A binder for Glycopeptide, a protein from Agaricomycotina fungi, faces a problem of mixed chemistry. The site, built largely of strands and loops, sets serine, glutamine and acidic side chains beside greasy patches. Covering the greasy parts releases water, but any polar group buried along the way needs a new hydrogen-bond partner.

Target sequence (possibly one domain of the protein): MKGFFASLATVAAAALTVAAETHTISFNNKCGHGTPTLVQGGNILSKGGDYTANCPFASAIAYLQTGSCGLNGEGCSMVELSLINSQTSTADVTLIPPHTFSVTTGFQFYGVCPGVGADCTSANCCPDNAFCTPTDYTAQRYCNEDNVNLSITFCD

Starting design, a helical minibinder of 81 residues: MLDEEAKELLDALKNDDEDKFAEILEKAKKYGEFEAIQLFQRAVKYFDDPEELKKAEKIIERIKDKFPRTVNHMKVYLESM

The predicted pose of the binder on its target:
């Protein structure tokens, strides 16, 4: 077999320096109405379907659109997420104005860091399950494993 | 479009105005660190060419001691574009 001489080891080393980074954001809308909405950089990336990034997925937001949310989640409970390999991935719910409690909104990491998540079930879920002030960092969950995915659930 | 805060940030980036850039980010951080990062993301999507994105990279590098986590996430976003 000619495919195993020294050039295969060199090709494998080059391939190993380009790690396949992937993150999937999934939705479970139990409200019976509304449209899950994933936004990054002002662009809608999902209206409820799974979204898979094949790269670092920095600083995206998600909310349930019921007719009252601005594009950037204004007026609604909002999930904030940054999923980044070889660093700390984070997610949280925020109610800091101009956001306000709209529907029960939660999340959970999956694939890696299973069971790490939060669920904001009322406007009184701060500071443990959402930010109400910019310093409520106990609301933020994190995962130090690569290729983490995030499940976002409304009305659980 | 472009909201007024994002337009202000975009103008500061295009003019290499680091002091104005930092001022706008500090105001945005009063609504949470994530708001500052999202503001940056909205602004840079309106750059027309790679040279302007290089300006953004240089400014955020110069202020990283003031905003270390924020700048890290901005850098990751720029690298993923």
């Amino acid at each position: 077999m000619k495919g195993f001489f020294a050039s295969l080891a060199t090709v494998a080393a080059a391939a190993l320096t380009v790690a396949a980074e992937t993150h999937t954001i999934s939705f479970n809308n139990k409200c019976g109405h509304g449209t899950p909405t994933l936004v990054q950089g002002g662009n809608i990336l999902s209206k409820g379907g799974d979204y898979t990034a094949n790269c670092p997925f920095a600083s995206a937001i998600a909310y349930l659109q019921t007719g009252s949310c601005g594009l950037n989640g204004e007026g609604c409970s909002m999930v904030e997420l940054s999923l980044i390999n070889s660093q700390t991935s984070t997610a949280d719910v925020t109610l800091i104005p101009p956001h306000t409690f709209s529907v029960t909104t939660g999340f959970q990491f999956y694939g890696v860091c299973p069971g790490v998540g939060a669920d904001c079930t009322s406007a009184n879920c701060c500071p443990d399950n959402a930010f109400c002030t910019p310093t409520d960092y106990t609301a933020q969950r994190y995962c130090n494993e690569d290729n983490v995915n995030l499940s976002i659930t409304f009305c659980d | 479009m472009l909201d007024e805060e994002a337009k202000e940030l975009l103008d500061a980036l295009k003019n290499d105005d680091e002091d104005k850039f930092a001022e706008i980010l500090e105001k945005a951080k009063k609504y949470g660190e994530f708001e500052a990062i999202q503001l940056f993301q909205r602004a840079v999507k309106y750059f027309d060419d790679p040279e302007e994105l290089k300006k953004a990279e240089k400014i955020i590098e110069r202020i990283k001691d003031k905003f270390p986590r924020t700048v890290n996430h901005m850098k990751v976003y720029l690298e993923s574009m």

Every structure and outcome here is computed, and none is measured. Each mutant makes one change to the running best, initially the starting design, and that change is carried forward only if the mutant comes out ahead in the prediction.

## R42Y

Q: What happens when R42Y puts a ring on the binder's third helix?

A: Computed binding goes down sharply. R42 rests against the target's N72, while the mutant has no reliable placement on the target. A stiff ring may suit this polar loop less well than a flexible, charged chain.

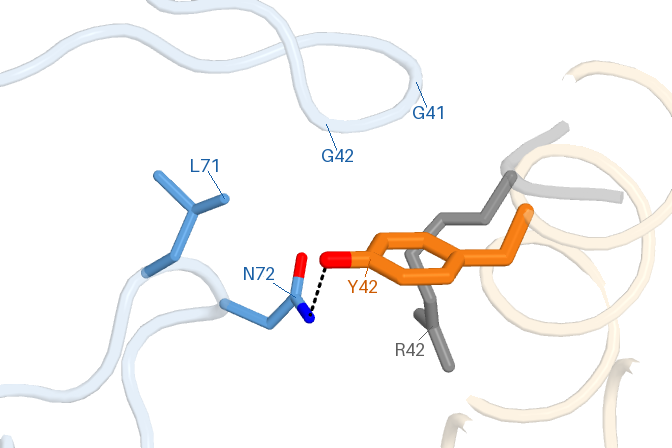
R42Y near the target's G41, G42, L71 and N72, with the old side chain in gray, the new one in orange and target residues in blue. Each close-up shows one of several predicted models, with close polar atoms joined by dashes; a bond that most other predictions lack is treated as absent in the text.

## E35L

Q: How does E35L, which removes a charge from the same helix, fare?

A: It comes out far behind in the prediction. The binder's E35 sits near a like charge, the target's E80, but also hydrogen-bonds to the target's H99. Leucine can neither repel the acid nor make that bond, and the mutant's position becomes uncertain. The polar contact may matter more than the repulsion.

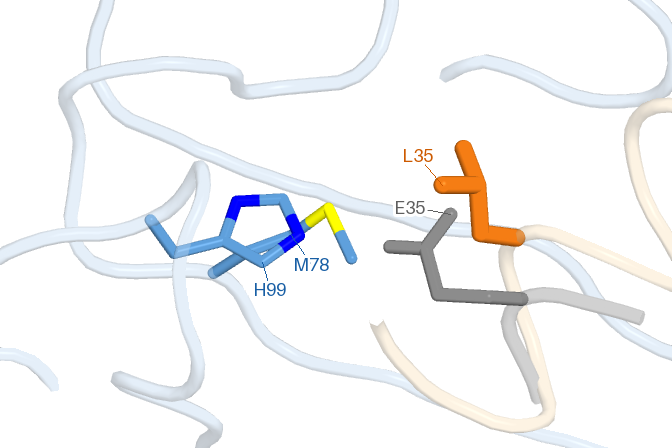
E35L with the target's M78 and H99.

## Q41R

Q: What does Q41R, further along the third helix, do?

A: Predicted affinity decreases steeply. The binder's Q41 lies against the target's G41 and hydrogen-bonds to the backbone of G41, A58 and S59. With arginine, no dependable complex emerges. Glutamine's amide both donates and accepts hydrogen bonds, whereas the longer arginine only donates, a plausible mismatch.

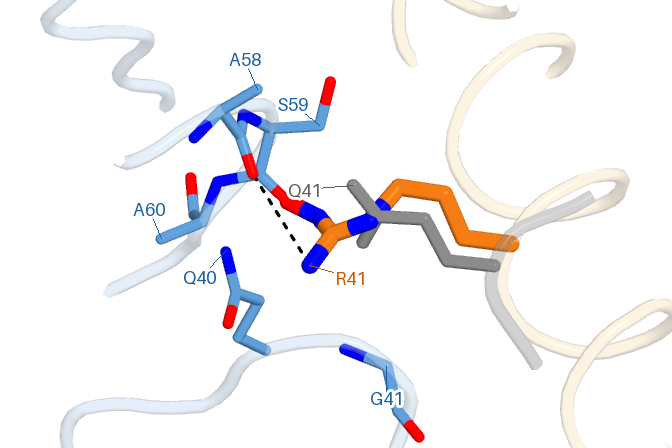
Q41R among the target's Q40, G41, A58, S59 and A60.

## Q41S

Q: And Q41S, which puts a small polar residue there?

A: The change is computed to be unfavorable, though less drastically. Serine only grazes the target's G41 and S59, and glutamine's backbone bonds are gone. The binder's R42 now leans on the target's G41, apparently without making up the loss. Serine seems too short for the job.

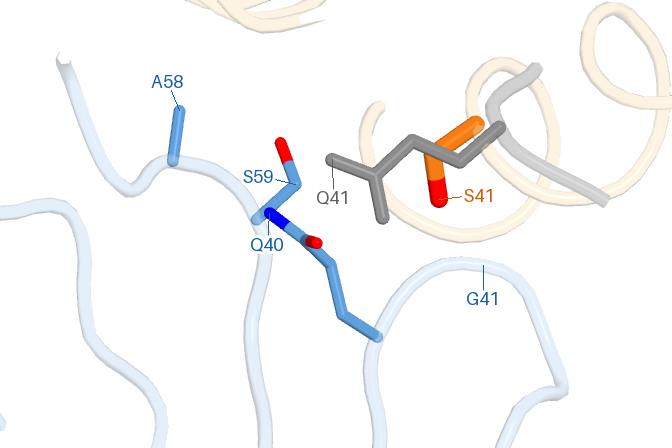
Q41S beside the target's Q40, G41, A58 and S59.

## V76A

Q: How does V76A, on the binder's fifth helix, turn out?

A: It is expected to hurt badly. V76 nestles against the target's P56, A58 and I84, a hydrophobic patch well matched to a branched hydrocarbon. The alanine mutant cannot be placed with confidence, perhaps because a lone methyl leaves the patch unfilled.

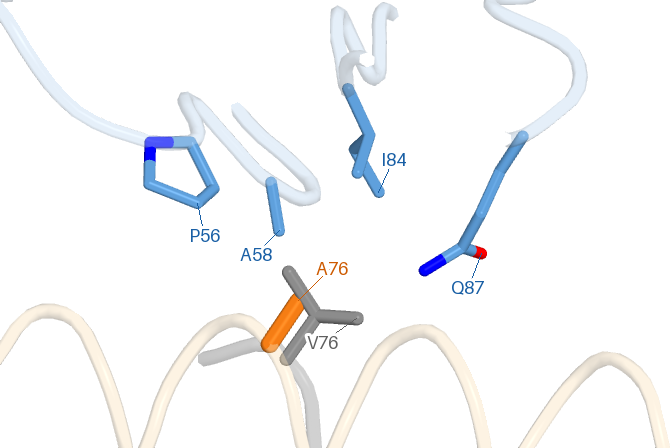
V76A facing the target's P56, A58, I84 and Q87.

## Q41F

Q: What about an aromatic residue on the third helix, with Q41F?

A: Computed binding falls a long way, leaving no trustworthy arrangement of the two proteins. Phenylalanine cannot replace glutamine's hydrogen bonds to the target backbone. Taken with arginine and serine, this suggests that the position needs both the reach and the bonding pattern of glutamine.

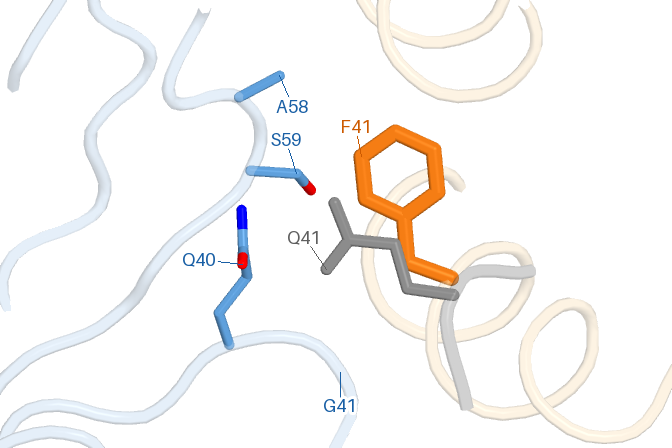
Q41F with the target's Q40, G41, A58 and S59.

## E35I

Q: Does a side chain that branches nearer the backbone, in E35I, make a difference?

A: Like leucine, it lands far behind in the prediction, with no settled binding position. Neither hydrocarbon can reproduce glutamate's bond to the target's H99, so lost polarity is a likelier explanation than the pattern of branching.

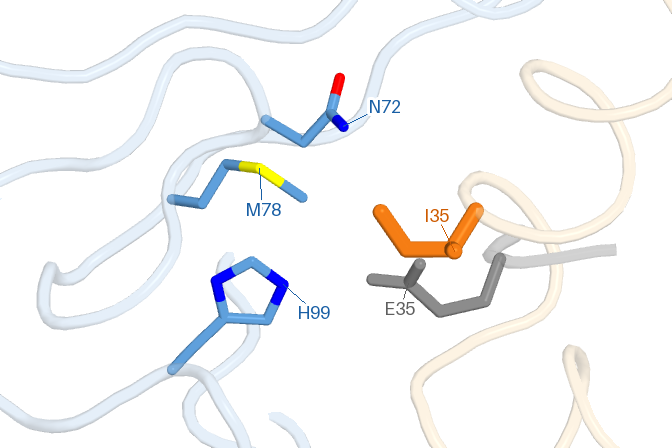
E35I near the target's N72, M78 and H99.

## Y31K

Q: What is the effect of Y31K, on the binder's second helix?

A: Predicted affinity increases, and this mutant becomes the running best. Tyrosine only brushes the target's I96 and P97, and lysine is similarly peripheral, skimming those and P98. Elsewhere, the binder's H73 gains a hydrogen bond to the target's S59, while the binder's E33 loses its bond to the target's Y137. These contacts offer no clear reason for the gain.

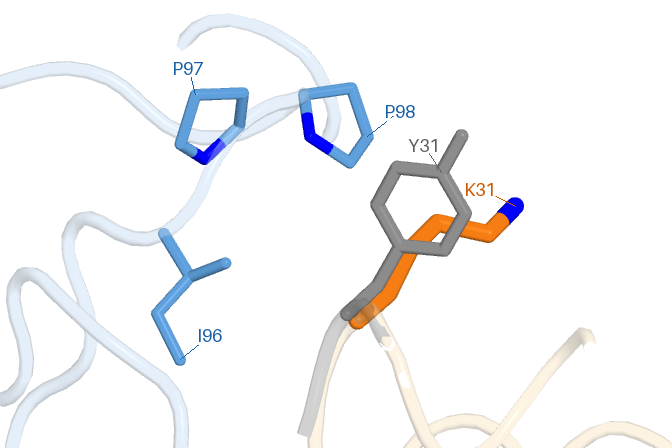
Y31K alongside the target's I96, P97 and P98.

## V76L

Q: What comes of a larger side chain on the fifth helix, with V76L?

A: The change is computed to be strongly unfavorable. Leucine keeps contact with the target's I84 but gives up P56 and A58, and the binder's H73 loses its new bond to the target's S59. Since alanine is also predicted to hurt, the patch appears to select for valine's size and shape.

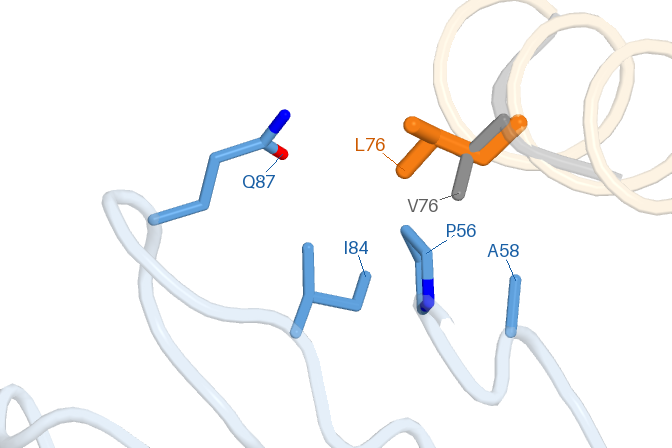
V76L by the target's P56, A58, I84 and Q87.

## Q38A

Q: How does Q38A, which trims a side chain on the third helix, compare?

A: Computed binding goes down heavily, and the docking becomes unreliable. The binder's Q38 lies against the target's I61. Although glutamine is polar at its tip, its hydrocarbon stem can cover a greasy neighbor, and alanine probably cannot reach.

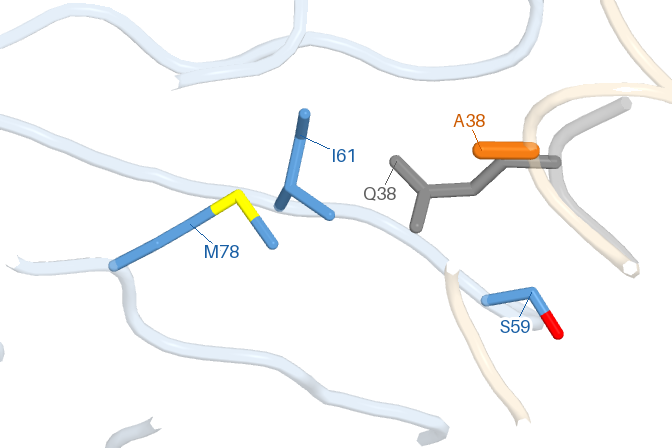
Q38A with the target's S59, I61 and M78.

## F34M

Q: What happens with F34M, in the loop before the binder's third helix?

A: Predicted affinity decreases greatly. F34 spreads over the target's S59, E80 and L81, whereas the methionine mutant finds no convincing seat. Both side chains are hydrophobic, so the broad, rigid face of the ring may be what this surface needs.

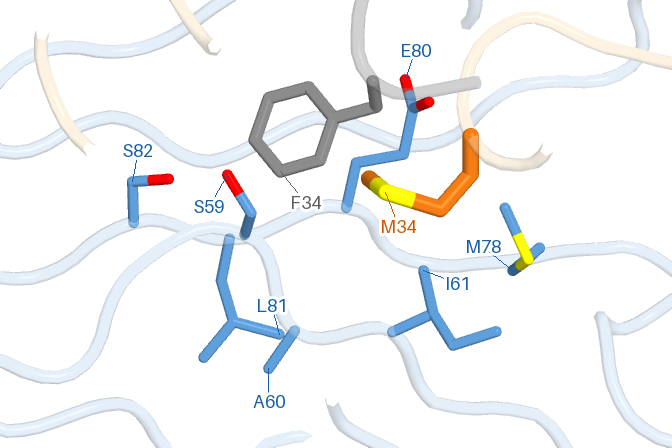
F34M among the target's S59, I61, M78, E80, L81 and S82.

## Y77N

Q: Where does Y77N, on the fifth helix, leave the design?

A: Far behind in the prediction, without a well-defined complex. The binder's Y77 lies against the target's Q40. Asparagine is polar like that partner, but it lacks the ring's reach and flat surface, which likely count for more here.

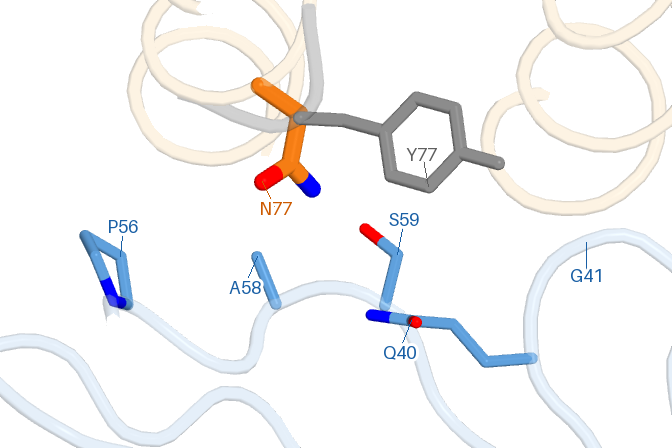
Y77N near the target's Q40, G41, P56, A58 and S59.

## E33P

Q: What does E33P do in the loop preceding the third helix?

A: Computed binding goes up, and the proline joins K31 in the running best. By this stage glutamate makes only glancing contact with the target's Y137, while proline sits against both F131 and Y137. Its nonpolar ring suits aromatic partners and may also stiffen the loop.

The neighbors adjust too. The binder's F34 extends onto the target's S82, its Q38 hydrogen-bonds to the target's E80, and its Q41 gains a bond to the target's S59 side chain. Lost are the binder's bonds from E35 to H99 and from Q41 to the G41 backbone, along with R42's contact with the target's N72. Those interactions therefore look dispensable in this arrangement.

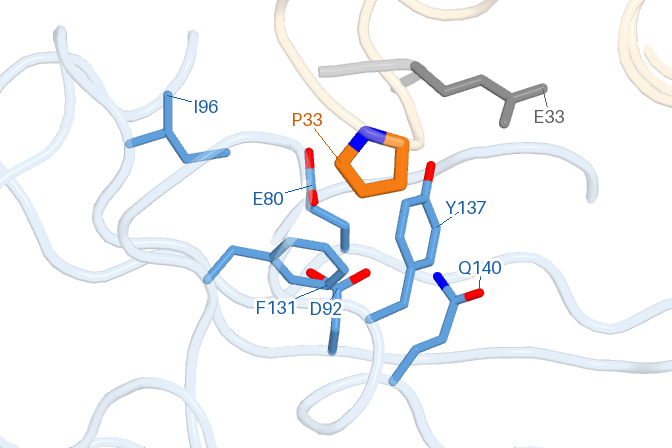
E33P with the target's E80, D92, I96, F131, Y137 and Q140.

## L2I

Q: Does L2I, near the binder's N-terminus, matter?

A: Predicted affinity is essentially unchanged, so leucine stays. Neither side chain makes lasting contact with the target, which fits a neutral result.

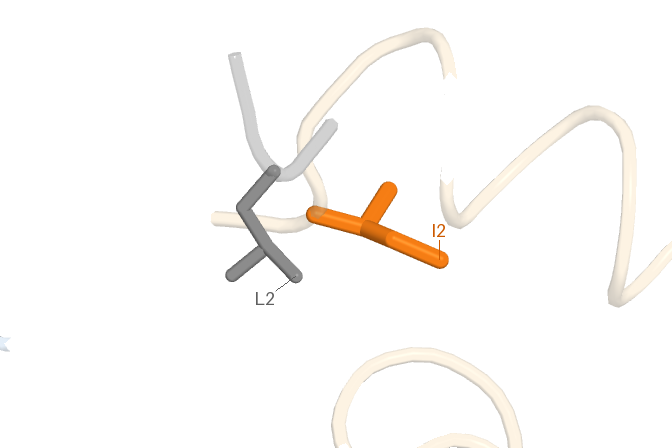
L2I, with the old binder laid onto the new pose and no target residue close enough to draw.

## H73M

Q: How does H73M, on the fifth helix, fare?

A: It comes out ahead in the prediction and is carried into the running best. Histidine now only lightly touches the target's A58, S82, I84 and Q87, and methionine does the same. The visible gain is next door, where the binder's N72 settles against the target's Q87. A flexible, nonpolar chain may fit this partly greasy spot more easily, though the contacts leave that uncertain.

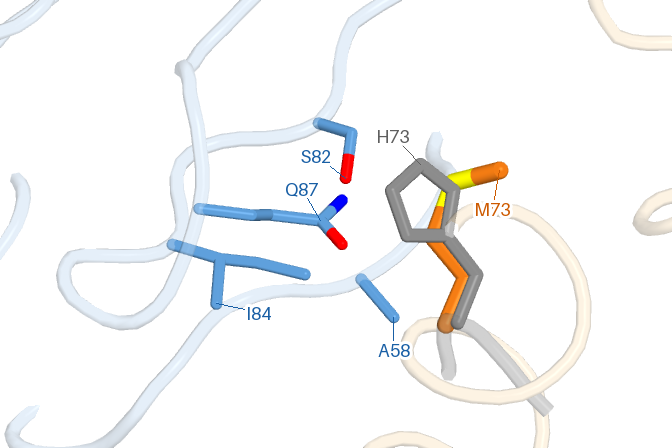
H73M beside the target's A58, S82, I84 and Q87.

## I37A

Q: What follows from shortening a third-helix side chain with I37A?

A: The change is expected to hurt severely. Isoleucine presses on the target's S59, which alanine hardly reaches. The binder's F34 also comes off S59, and its Q41 loses both its contact with the target's G41 and its bond to the S59 backbone.

The binder's Q41 bonds to the target's A58 backbone instead, and its R42 meets the target's G41 and N72, evidently too little to compensate. Isoleucine's bulk seems to hold its neighbors in register.

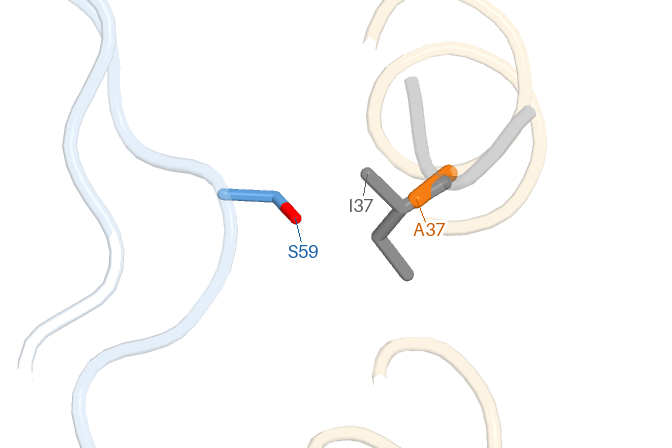
I37A and the target's S59.

## K20R

Q: What about K20R, on the binder's second helix?

A: Computed binding stays about level, and lysine is retained. The swap preserves the positive charge, and neither residue engages the target steadily.

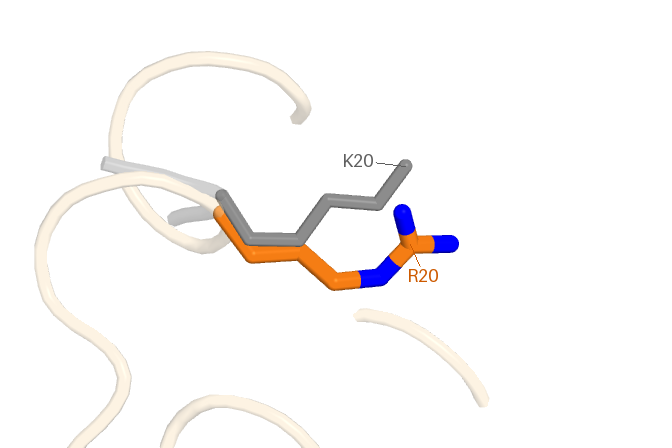
K20R, with no target residue near enough to be drawn.

## What this target wants

The best design overall carries Y31K, E33P and H73M. It comes out far ahead of the start in the prediction, with a confidently modelled interface.

Final sequence: MLDEEAKELLDALKNDDEDKFAEILEKAKKKGPFEAIQLFQRAVKYFDDPEELKKAEKIIERIKDKFPRTVNMMKVYLESM

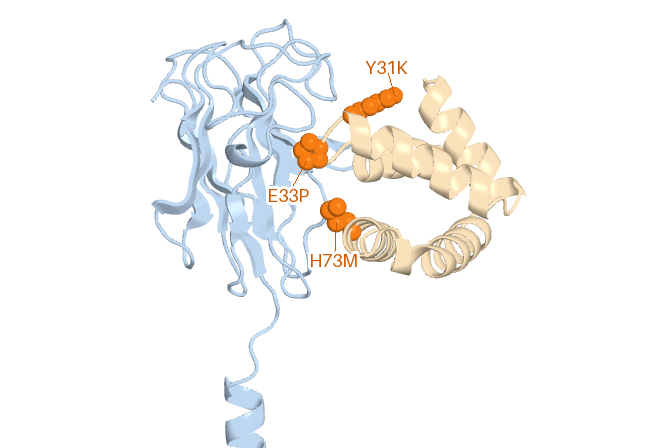
The whole final complex, with the target in pale blue, the binder in pale orange and side chains that differ from the start as orange spheres.

The predictions favor a closely fitted core around the target's S59. On the binder, that means an aromatic ring at F34, hydrophobic bulk at I37 and glutamine at position 41 to hydrogen-bond with the target's backbone and serine side chain. Q38 supplies a long polar chain that reaches the target's E80, and P33 offers a nonpolar ring to the target's F131 and Y137.

On the fifth helix, they favor valine at 76 for the target's P56, A58 and I84, and tyrosine at 77 over its Q40 and G41. The binder's R69 bonds to the target's T88 backbone and its N72 to the target's S86 and Q87, though neither position was varied. Lysine at 31 and methionine at 73 are preferred despite their light contact.

The predictions argue against shrinking the core side chains, resizing V76, trading F34's ring for a flexible chain or replacing Q41. They also disfavor hydrocarbons at E35 and tyrosine at R42, although both positions were tested only before proline rearranged their contacts.